# Side-chain swaps in a nanobody against ribosomal protein uL14

The target was large ribosomal subunit protein uL14 from *Drosophila melanogaster*.

Target sequence: MSKRGRGGTAGGKFRISLGLPVGAVMNCADNTGAKNLYVIAVHGIRGRLNRLPAAGVGDMFVATVKKGKPELRKKVMPAVVIRQRKPFRRRDGVFIYFEDNAGVIVNNKGEMKGSAITGPVAKECADLWPRIASNASSIA

Starting nanobody, numbered sequentially along its chain: QVQLQESGGGLVQAGGSLRLSCTTSGRTYSIALNSWFRQAPGEEREFVGAINRRGGITYYADSVKGRFTISRDNAKNTFYLQMNSLKTEDTAVYYCAAWAPVRRGGLPILEQYWGQGTQVTVSS

Co-folded model of the target and the binder:
């Protein structure tokens, strides 16, 4: 039991089903003035396996804003997925899903551009991104 | 890690065309997105367009849609910006850029790499 807690320092993300392919649109849950986020590119596909390019909760991706403040619509920005509708399996074997797909805008270091998040943040995201976790009102 | 070099800039008359090239080197097969930006004097750098690694999705700023086209030649590690129907407001330094994964403290992040820029001047 006690040694179970040390696995976190080895650092790999538990593999989950990915709900947001390139071309997807999701809600922007932060308070930057962006209403949505469009996925242009996802964090690298490590291998050359037959893996579709997609993002899931906790993944960083490159986004544009389709709706929102005009200054945000002129930019290409990194973002992190905080919720996904597509069900995924957690380490304990439980499947979970969220009511929407959502992300937040970050800089290259994972610090949020906004200061507040609407709705829950998936635990997988909060575990990887301390700056996002600190702005979360709830973690699910 | 990734180096980018633009070429093809120059002087062109309004209504004319110009093709910019961006040659990439280093870990080029790790690049997730290739993109073009531009910066006019006294302005902030502006997104122009992008093409993802698989080449299936292109995306353009509203100001250039229908006039500019991004394409790529993976065999040459080169991507292009074809600029047609040029206007004087297209005058700027054009930069190519790439987003590629790096690992930093165990986090899988995307880092943006830039070329040095090439001047495009559209005269009336």
């Amino acid at each position: 039991m006690s040694k179970r807690g040390r696995g976190g320092t080895a650092g790999g993300k538990f593999r989950i089903s990915l709900g947001l392919p390139v071309g997807a649109v999701m809600n922007c849950a932060d308070n930057t003035g962006a209403k949505n986020l469009y996925v242009i590119a996802v964090h690298g596909i490590r291998g050359r396996l037959n893996r579709l390019p997609a993002a899931g909760v906790g993944d960083m991706f490159v986004a544009t804003v389709k709706k929102g403040k005009p200054e945000l619509r002129k930019k290409v920005m990194p973002a992190v997925v905080i919720r996904q509708r597509k069900p995924f399996r957690r380490r304990d074997g439980v499947f979970i899903y969220f009511e929407d797909n959502a992300g937040v805008i970050v800089n290259n270091k994972g610090e949020m551009k906004g200061s507040a998040i609407t709705g829950p943040v998936a635990k997988e995201c909060a575990d990887l991104w301390p700056r996002i976790a600190s702005n979360a009102s709830s973690i699910a | 890690q990734v180096q980018l070099q633009e070429s093809g800039g120059g002087l062109v008359q309004a209504g004319g065309s110009l093709r910019l090239s961006c040659t990439t080197s280093g870990r080029t097969y790790s690049i997730a997105l290739n993109s073009w930006f531009r910066q006019a004097p006294g302005e902030e750098r502006e997104f122009v367009g992008a093409i993802n690694r698989r080449g299936g999705i292109t995306y353009y700023a509203d100001s250039v849609k229908g006039r500019f086209t991004i394409s790529r030649d993976n065999a040459k590690n080169t991507f292009y910006l074809q600029m047609n129907s040029l206007k004087t407001e297209d005058t700027a330094v054009y930069y190519c850029a790439a987003w590629a994964p790096v690992r930093r403290g165990g986090l899988p992040i995307l880092e943006q790499y830039w070329g040095q820029g090439t001047q495009v001047t559209v005269s009336s």

Every structure and effect described here came from computational prediction rather than measurement.

## Trial 1: p.Ile57Tyr, p.Trp99Ile and p.Pro101Gln

In the starting binder, the first incumbent, CDR2 residue Ile57 touched target Val22. In CDR3, Trp99 lay against target Val62 and Pro78, and Pro101 against target His43. Swapped into the incumbent, the three changes probably impaired predicted binding and were dropped.

The binder shifted, with Tyr57 hydrogen-bonding to target Tyr38 and Gln101 to target His43. However, Ile99 did not reach target Pro78, and CDR3 lost contacts with target Met60 and Phe61. Lost nonpolar packing may have outweighed the new bonds.

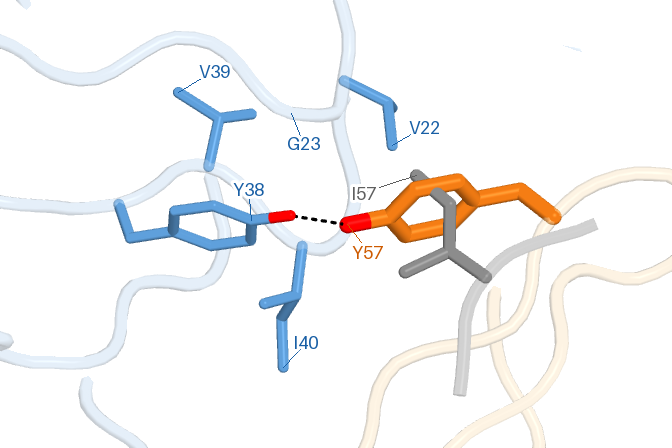
The p.Ile57Tyr swap, old side chain gray and new orange, with target Val22, Tyr38 and Ile40 in blue. Here and below, any dashes link polar atoms that lie close in one sampled model; some don't hold up in repeat predictions, and the text doesn't count them.

## Trial 2: p.Asn52Ile, p.Arg54Leu and p.Tyr59Trp

In CDR2, Asn52 and Arg54 only grazed the target, whereas Tyr59 rested on target Ile40, Thr64 and Lys66. What these swaps did was sharply reduce predicted binding, so the incumbent stayed.

No reliable bound arrangement emerged, leaving no contacts to explain the loss.

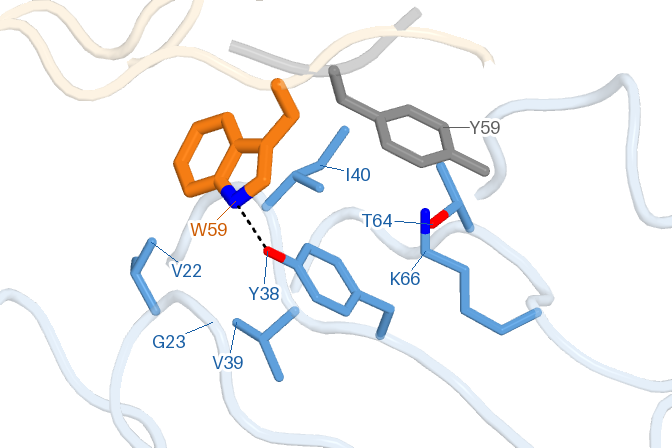
The p.Tyr59Trp swap with target Ile40, Thr64 and Lys66.

## Trial 3: p.Ala32Trp and p.Arg54Glu

Ala32 in CDR1 brushed target Ala41 and Val42, while binder Arg54 skimmed target Ile45 and Arg51. The variant's modelled grip neither tightened nor loosened appreciably, and it was set aside.

Trp32 reached target Val42, His43 and Met60, but the binder moved and shed several CDR3 contacts. Gains and losses may have cancelled.

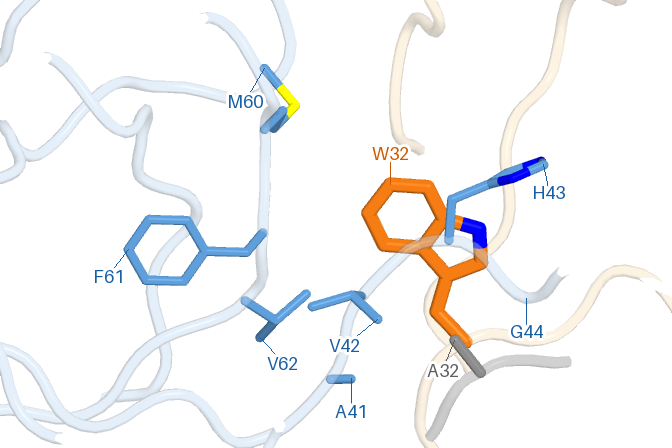
The p.Ala32Trp swap with target Val42, His43 and Met60.

## Trial 4: p.Trp99Tyr and p.Val102Phe

Binder Trp99 covered target Val62 and Pro78, while its CDR3 neighbor Val102 had no steady partner. The swaps were predicted to leave the binder probably less able to bind, and were not kept.

Tyr99 met target Val62 and Val76 but missed Pro78, and Phe102 scarcely reached target His43. Tyrosine's smaller ring may have covered the nonpolar patch less well.

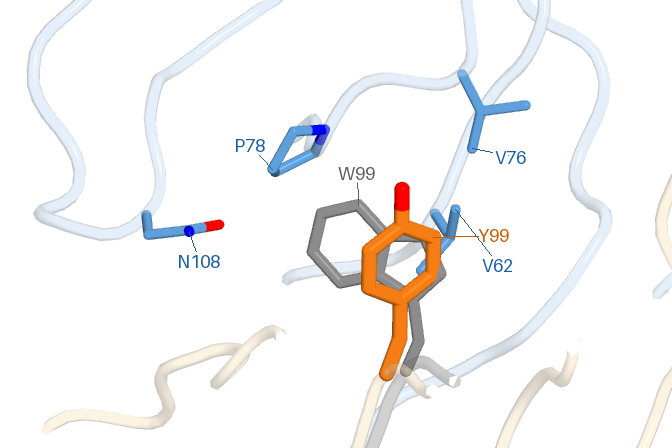
The p.Trp99Tyr swap with target Val62, Val76 and Pro78.

## Trial 5: p.Pro101Leu and p.Pro108Arg

Both CDR3 prolines leaned on target His43. According to the prediction, replacing them made the binder far worse at holding the target, and the incumbent remained.

The variant could not be placed with confidence. Proline restricts the backbone, so removing two might have unsettled the loop, or leucine might have been too bulky at position 101.

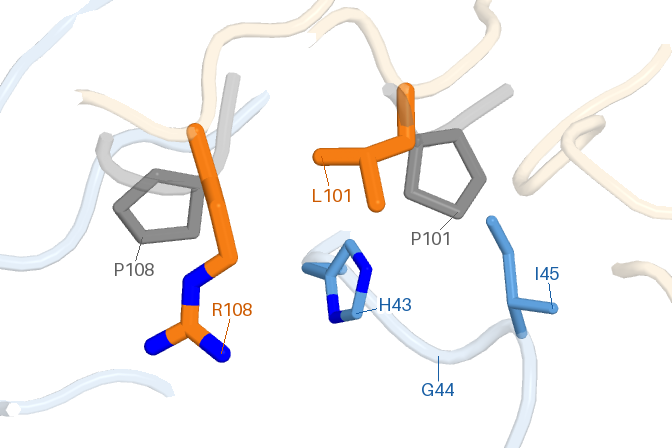
The p.Pro101Leu and p.Pro108Arg swaps with target His43, Gly44 and Ile45.

## Trial 6: p.Asn52Met and p.Pro108Met

Binder Asn52 lightly touched target Val22 and Ile40, and Pro108 sat against target His43. The two methionines were expected to weaken binding greatly and were discarded.

Without a dependable model of the complex, the cause remained unclear.

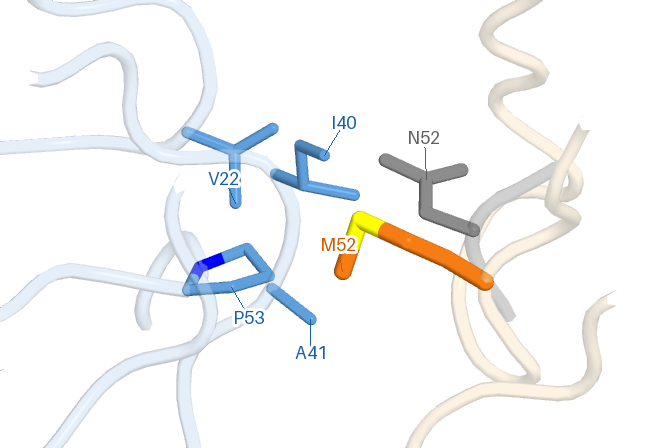
The p.Asn52Met swap with target Val22, Ile40 and Ala41.

## Trial 7: p.Pro108His and p.Leu110Tyr

In CDR3, Pro108 contacted target His43, and Leu110 lay on target Met60 and Phe61. Introduced into the incumbent, the pair impaired predicted binding and was rejected.

His108 hydrogen-bonded to target His43 and Arg46, while Tyr110 spread onto target Val42, His43 and Val62. These richer contacts did not explain the decline, although burying polar groups can cost more than their hydrogen bonds repay.

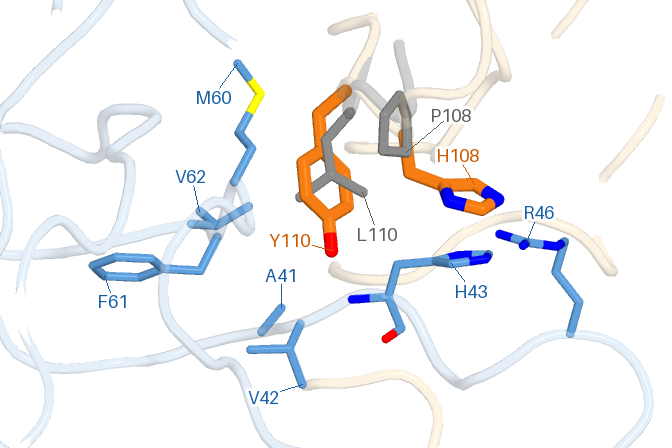
The p.Leu110Tyr and p.Pro108His swaps with target His43, Arg46, Met60 and Phe61.

## Trial 8: p.Tyr29Phe and p.Ile109Leu

Tyr29 in CDR1 made no lasting contact, and Ile109 in CDR3 touched target Met60 and Trp129. The swaps essentially left predicted binding as it was, and the incumbent stood.

Phe29 stayed unengaged. Leu109 kept target Trp129, exchanged target Met60 for Lys109 and formed a backbone hydrogen bond to target His43, apparently an even trade.

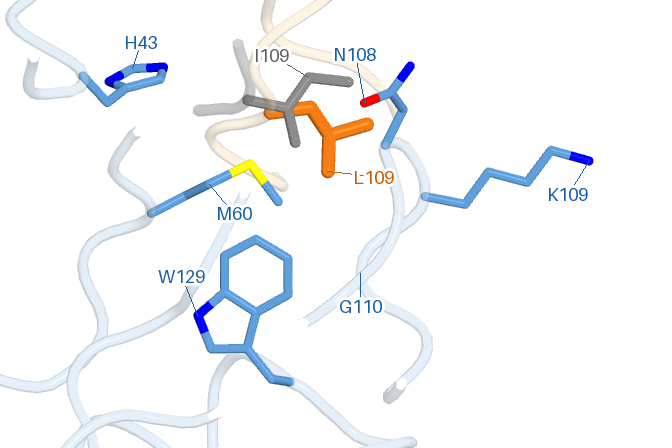
The p.Ile109Leu swap with target His43, Met60, Lys109 and Trp129.

## Trial 9: p.Leu33Glu and p.Trp99Tyr

Leu33 in CDR1 nestled against target Ile40, Ala41 and Val62, while binder Trp99 met target Val62 and Pro78. The variant's computed grip loosened, and neither swap was kept.

Glu33 retained only target Ala41, and Tyr99 only target Val62. A carboxylate probably suited this nonpolar surface poorly, though the smaller ring could also have contributed.

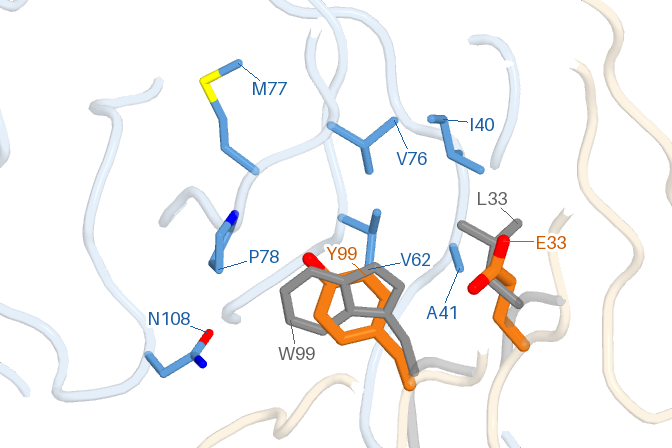
The p.Trp99Tyr and p.Leu33Glu swaps with target Ile40, Ala41, Val62 and Pro78.

## Trial 10: p.Trp99Ser and p.Ile109Arg

Binder Trp99 lay over target Val62 and Pro78, and Ile109 over target Met60 and Trp129. The variant was predicted to be far less able to bind and was dropped.

No credible complex resulted. Putting a small polar side chain and a charged one at two hydrophobic contacts plausibly removed essential packing.

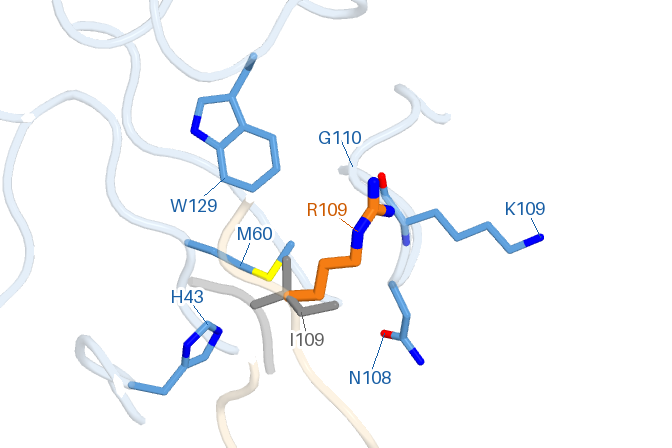
The p.Ile109Arg swap with target Met60, Lys109 and Trp129.

## Trial 11: p.Tyr59Asp and p.Pro108Phe

Binder Tyr59 touched target Ile40, Thr64 and Lys66, and Pro108 touched target His43. According to the prediction, the swaps made the binder hardly better or worse at holding the target, so the incumbent stayed.

The new aspartate hydrogen-bonded to target Thr64 and formed a salt bridge with target Lys66, perhaps compensating for the lost ring. Binder Phe108 preserved the contact with target His43.

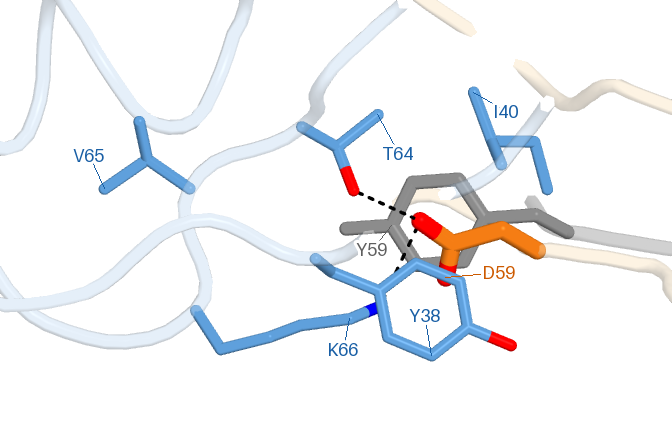
The p.Tyr59Asp swap with target Tyr38, Thr64 and Lys66.

## Trial 12: p.Ile109Leu and p.Leu110Phe

Binder Ile109 contacted target Met60 and Trp129, and Leu110 contacted target Met60 and Phe61. The swaps were expected to improve binding, and this variant became the incumbent.

Phe110 spanned target His43, Met60, Phe61 and Val62. Leu109 kept both old partners and added target Asn108 and Lys109, while its backbone and that of binder Val102 hydrogen-bonded to target His43. A ring without tyrosine's hydroxyl may have suited this largely nonpolar patch, although neither swap was tested alone.

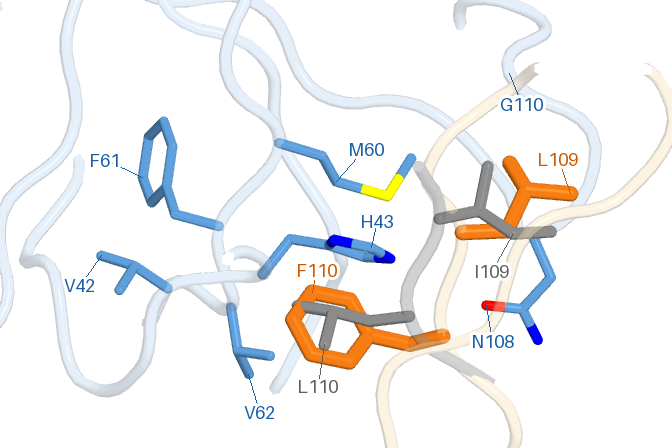
The p.Leu110Phe and p.Ile109Leu swaps with target His43, Met60, Phe61 and Val62.

## Trial 13: p.Tyr29Phe and p.Pro108Arg

In the new incumbent, Tyr29 still lacked a steady partner, while Pro108 touched target His43, Leu128 and Trp129. Swapped in together, the changes greatly boosted predicted binding and were carried forward.

Binder Arg108 lay against target His43 and formed a salt bridge with target Asp59. Because Phe29 remained unengaged, this charge pairing was the likelier cause, though it was not isolated. The same arginine had fared badly in trial 5, so its value apparently depended on the surrounding loop.

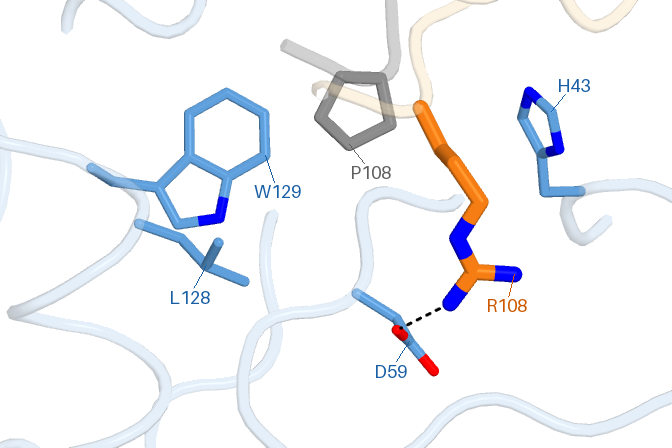
The p.Pro108Arg swap with target His43, Asp59, Leu128 and Trp129.

## Trial 14: p.Gly55Thr, p.Ile57Arg and p.Pro101Ala

In CDR2, Gly55 had no stable contact and Ile57 touched target Val22; in CDR3, Pro101 met target His43. What the swaps did was slightly boost predicted binding, and all three joined the incumbent.

Thr55 merely brushed target Pro53, Arg57 grazed target Tyr38, and Ala101 still rested on target His43. These contacts offered no clear reason for the small gain.

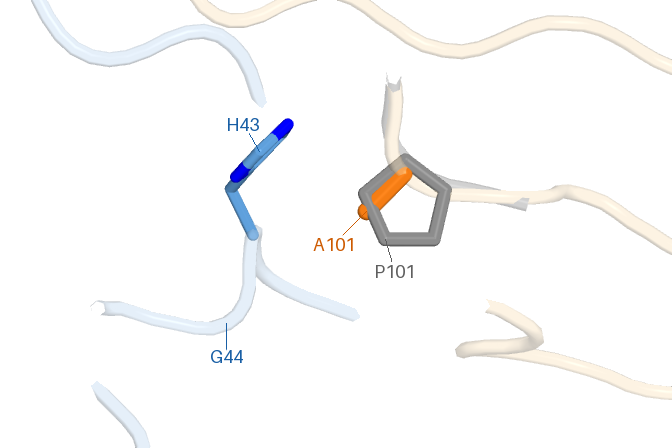
The p.Pro101Ala swap with target His43 and Gly44.

## Trial 15: p.Arg103Thr, p.Leu109Pro and p.Phe110Leu

In CDR3, Arg103 skimmed target His43, and Leu109 bonded to that histidine through its backbone while touching target Met60 and Trp129. Phe110 covered target Val42, His43, Met60, Phe61 and Val62. The variant's predicted grip loosened greatly, and the incumbent was retained.

Pro109 kept only target Met60, and Leu110 only target Met60 and Phe61. Proline has no backbone amide hydrogen to donate, and leucine covers less surface than phenylalanine, so both swaps may have contributed.

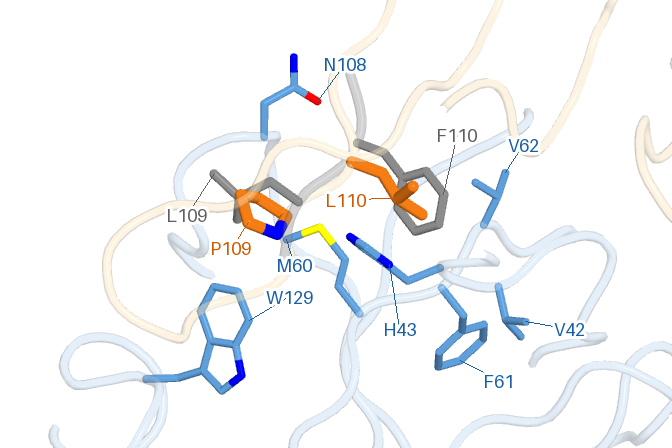
The p.Phe110Leu and p.Leu109Pro swaps with target His43, Met60, Phe61 and Trp129.

## Trial 16: p.Tyr59Val and p.Trp99Val

Binder Tyr59 rested on target Tyr38 and Ile40, and Trp99 on target Val62, Val76 and Pro78. The valines were predicted to leave the binder far less able to bind and were rejected.

No trustworthy placement was found. Valine, though hydrophobic, was presumably too short to replace one or both rings.

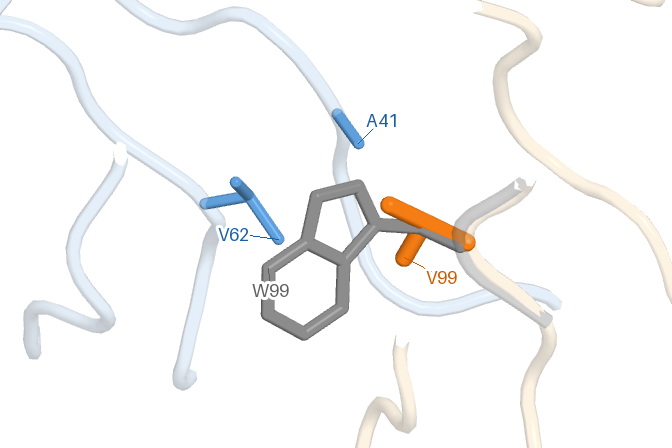
The p.Trp99Val swap with target Ala41 and Val62, the old binder superimposed on the new pose.

## The final design and what the target favored

The best design came from trial 14 and was predicted to bind far better than the start, with a confidently modelled interface. It carried p.Tyr29Phe, p.Gly55Thr, p.Ile57Arg, p.Pro101Ala, p.Pro108Arg, p.Ile109Leu and p.Leu110Phe.

Final sequence: QVQLQESGGGLVQAGGSLRLSCTTSGRTFSIALNSWFRQAPGEEREFVGAINRRTGRTYYADSVKGRFTISRDNAKNTFYLQMNSLKTEDTAVYYCAAWAAVRRGGLRLFEQYWGQGTQVTVSS

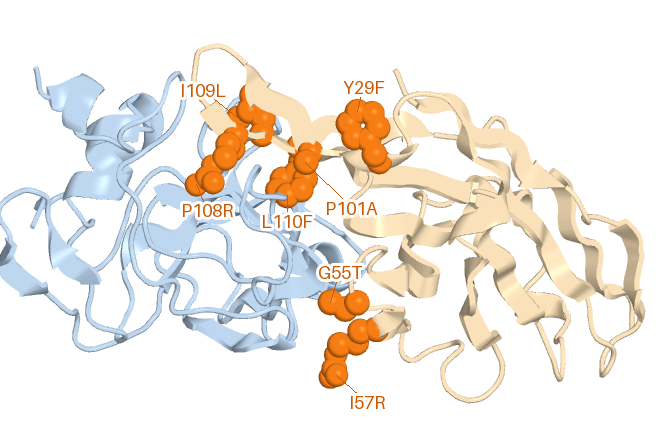
The final complex, with the target pale blue, the binder pale orange and side chains differing from the start as orange spheres.

The predictions favored broad hydrophobic coverage from CDR3: Trp99 on target Val62, Val76 and Pro78, Leu109 on target Met60 and Trp129, and Phe110 across target Met60, Phe61 and Val62. Binder Leu33 and Tyr59 extended this coverage to target Ile40. Alongside that packing, the predictions favored backbone hydrogen bonds from binder positions 102 and 109 to target His43, a compact residue at 101, and Arg108 paired with target Asp59.

They disfavored variants that shrank binder Trp99, put charge at 33 or 109, placed proline at 109, or made Asn52 hydrophobic, although each of these swaps was tried only in combination. Extra hydrogen bonds did not ensure a predicted gain, and the clearest improvements came with the nonpolar core of the interface preserved.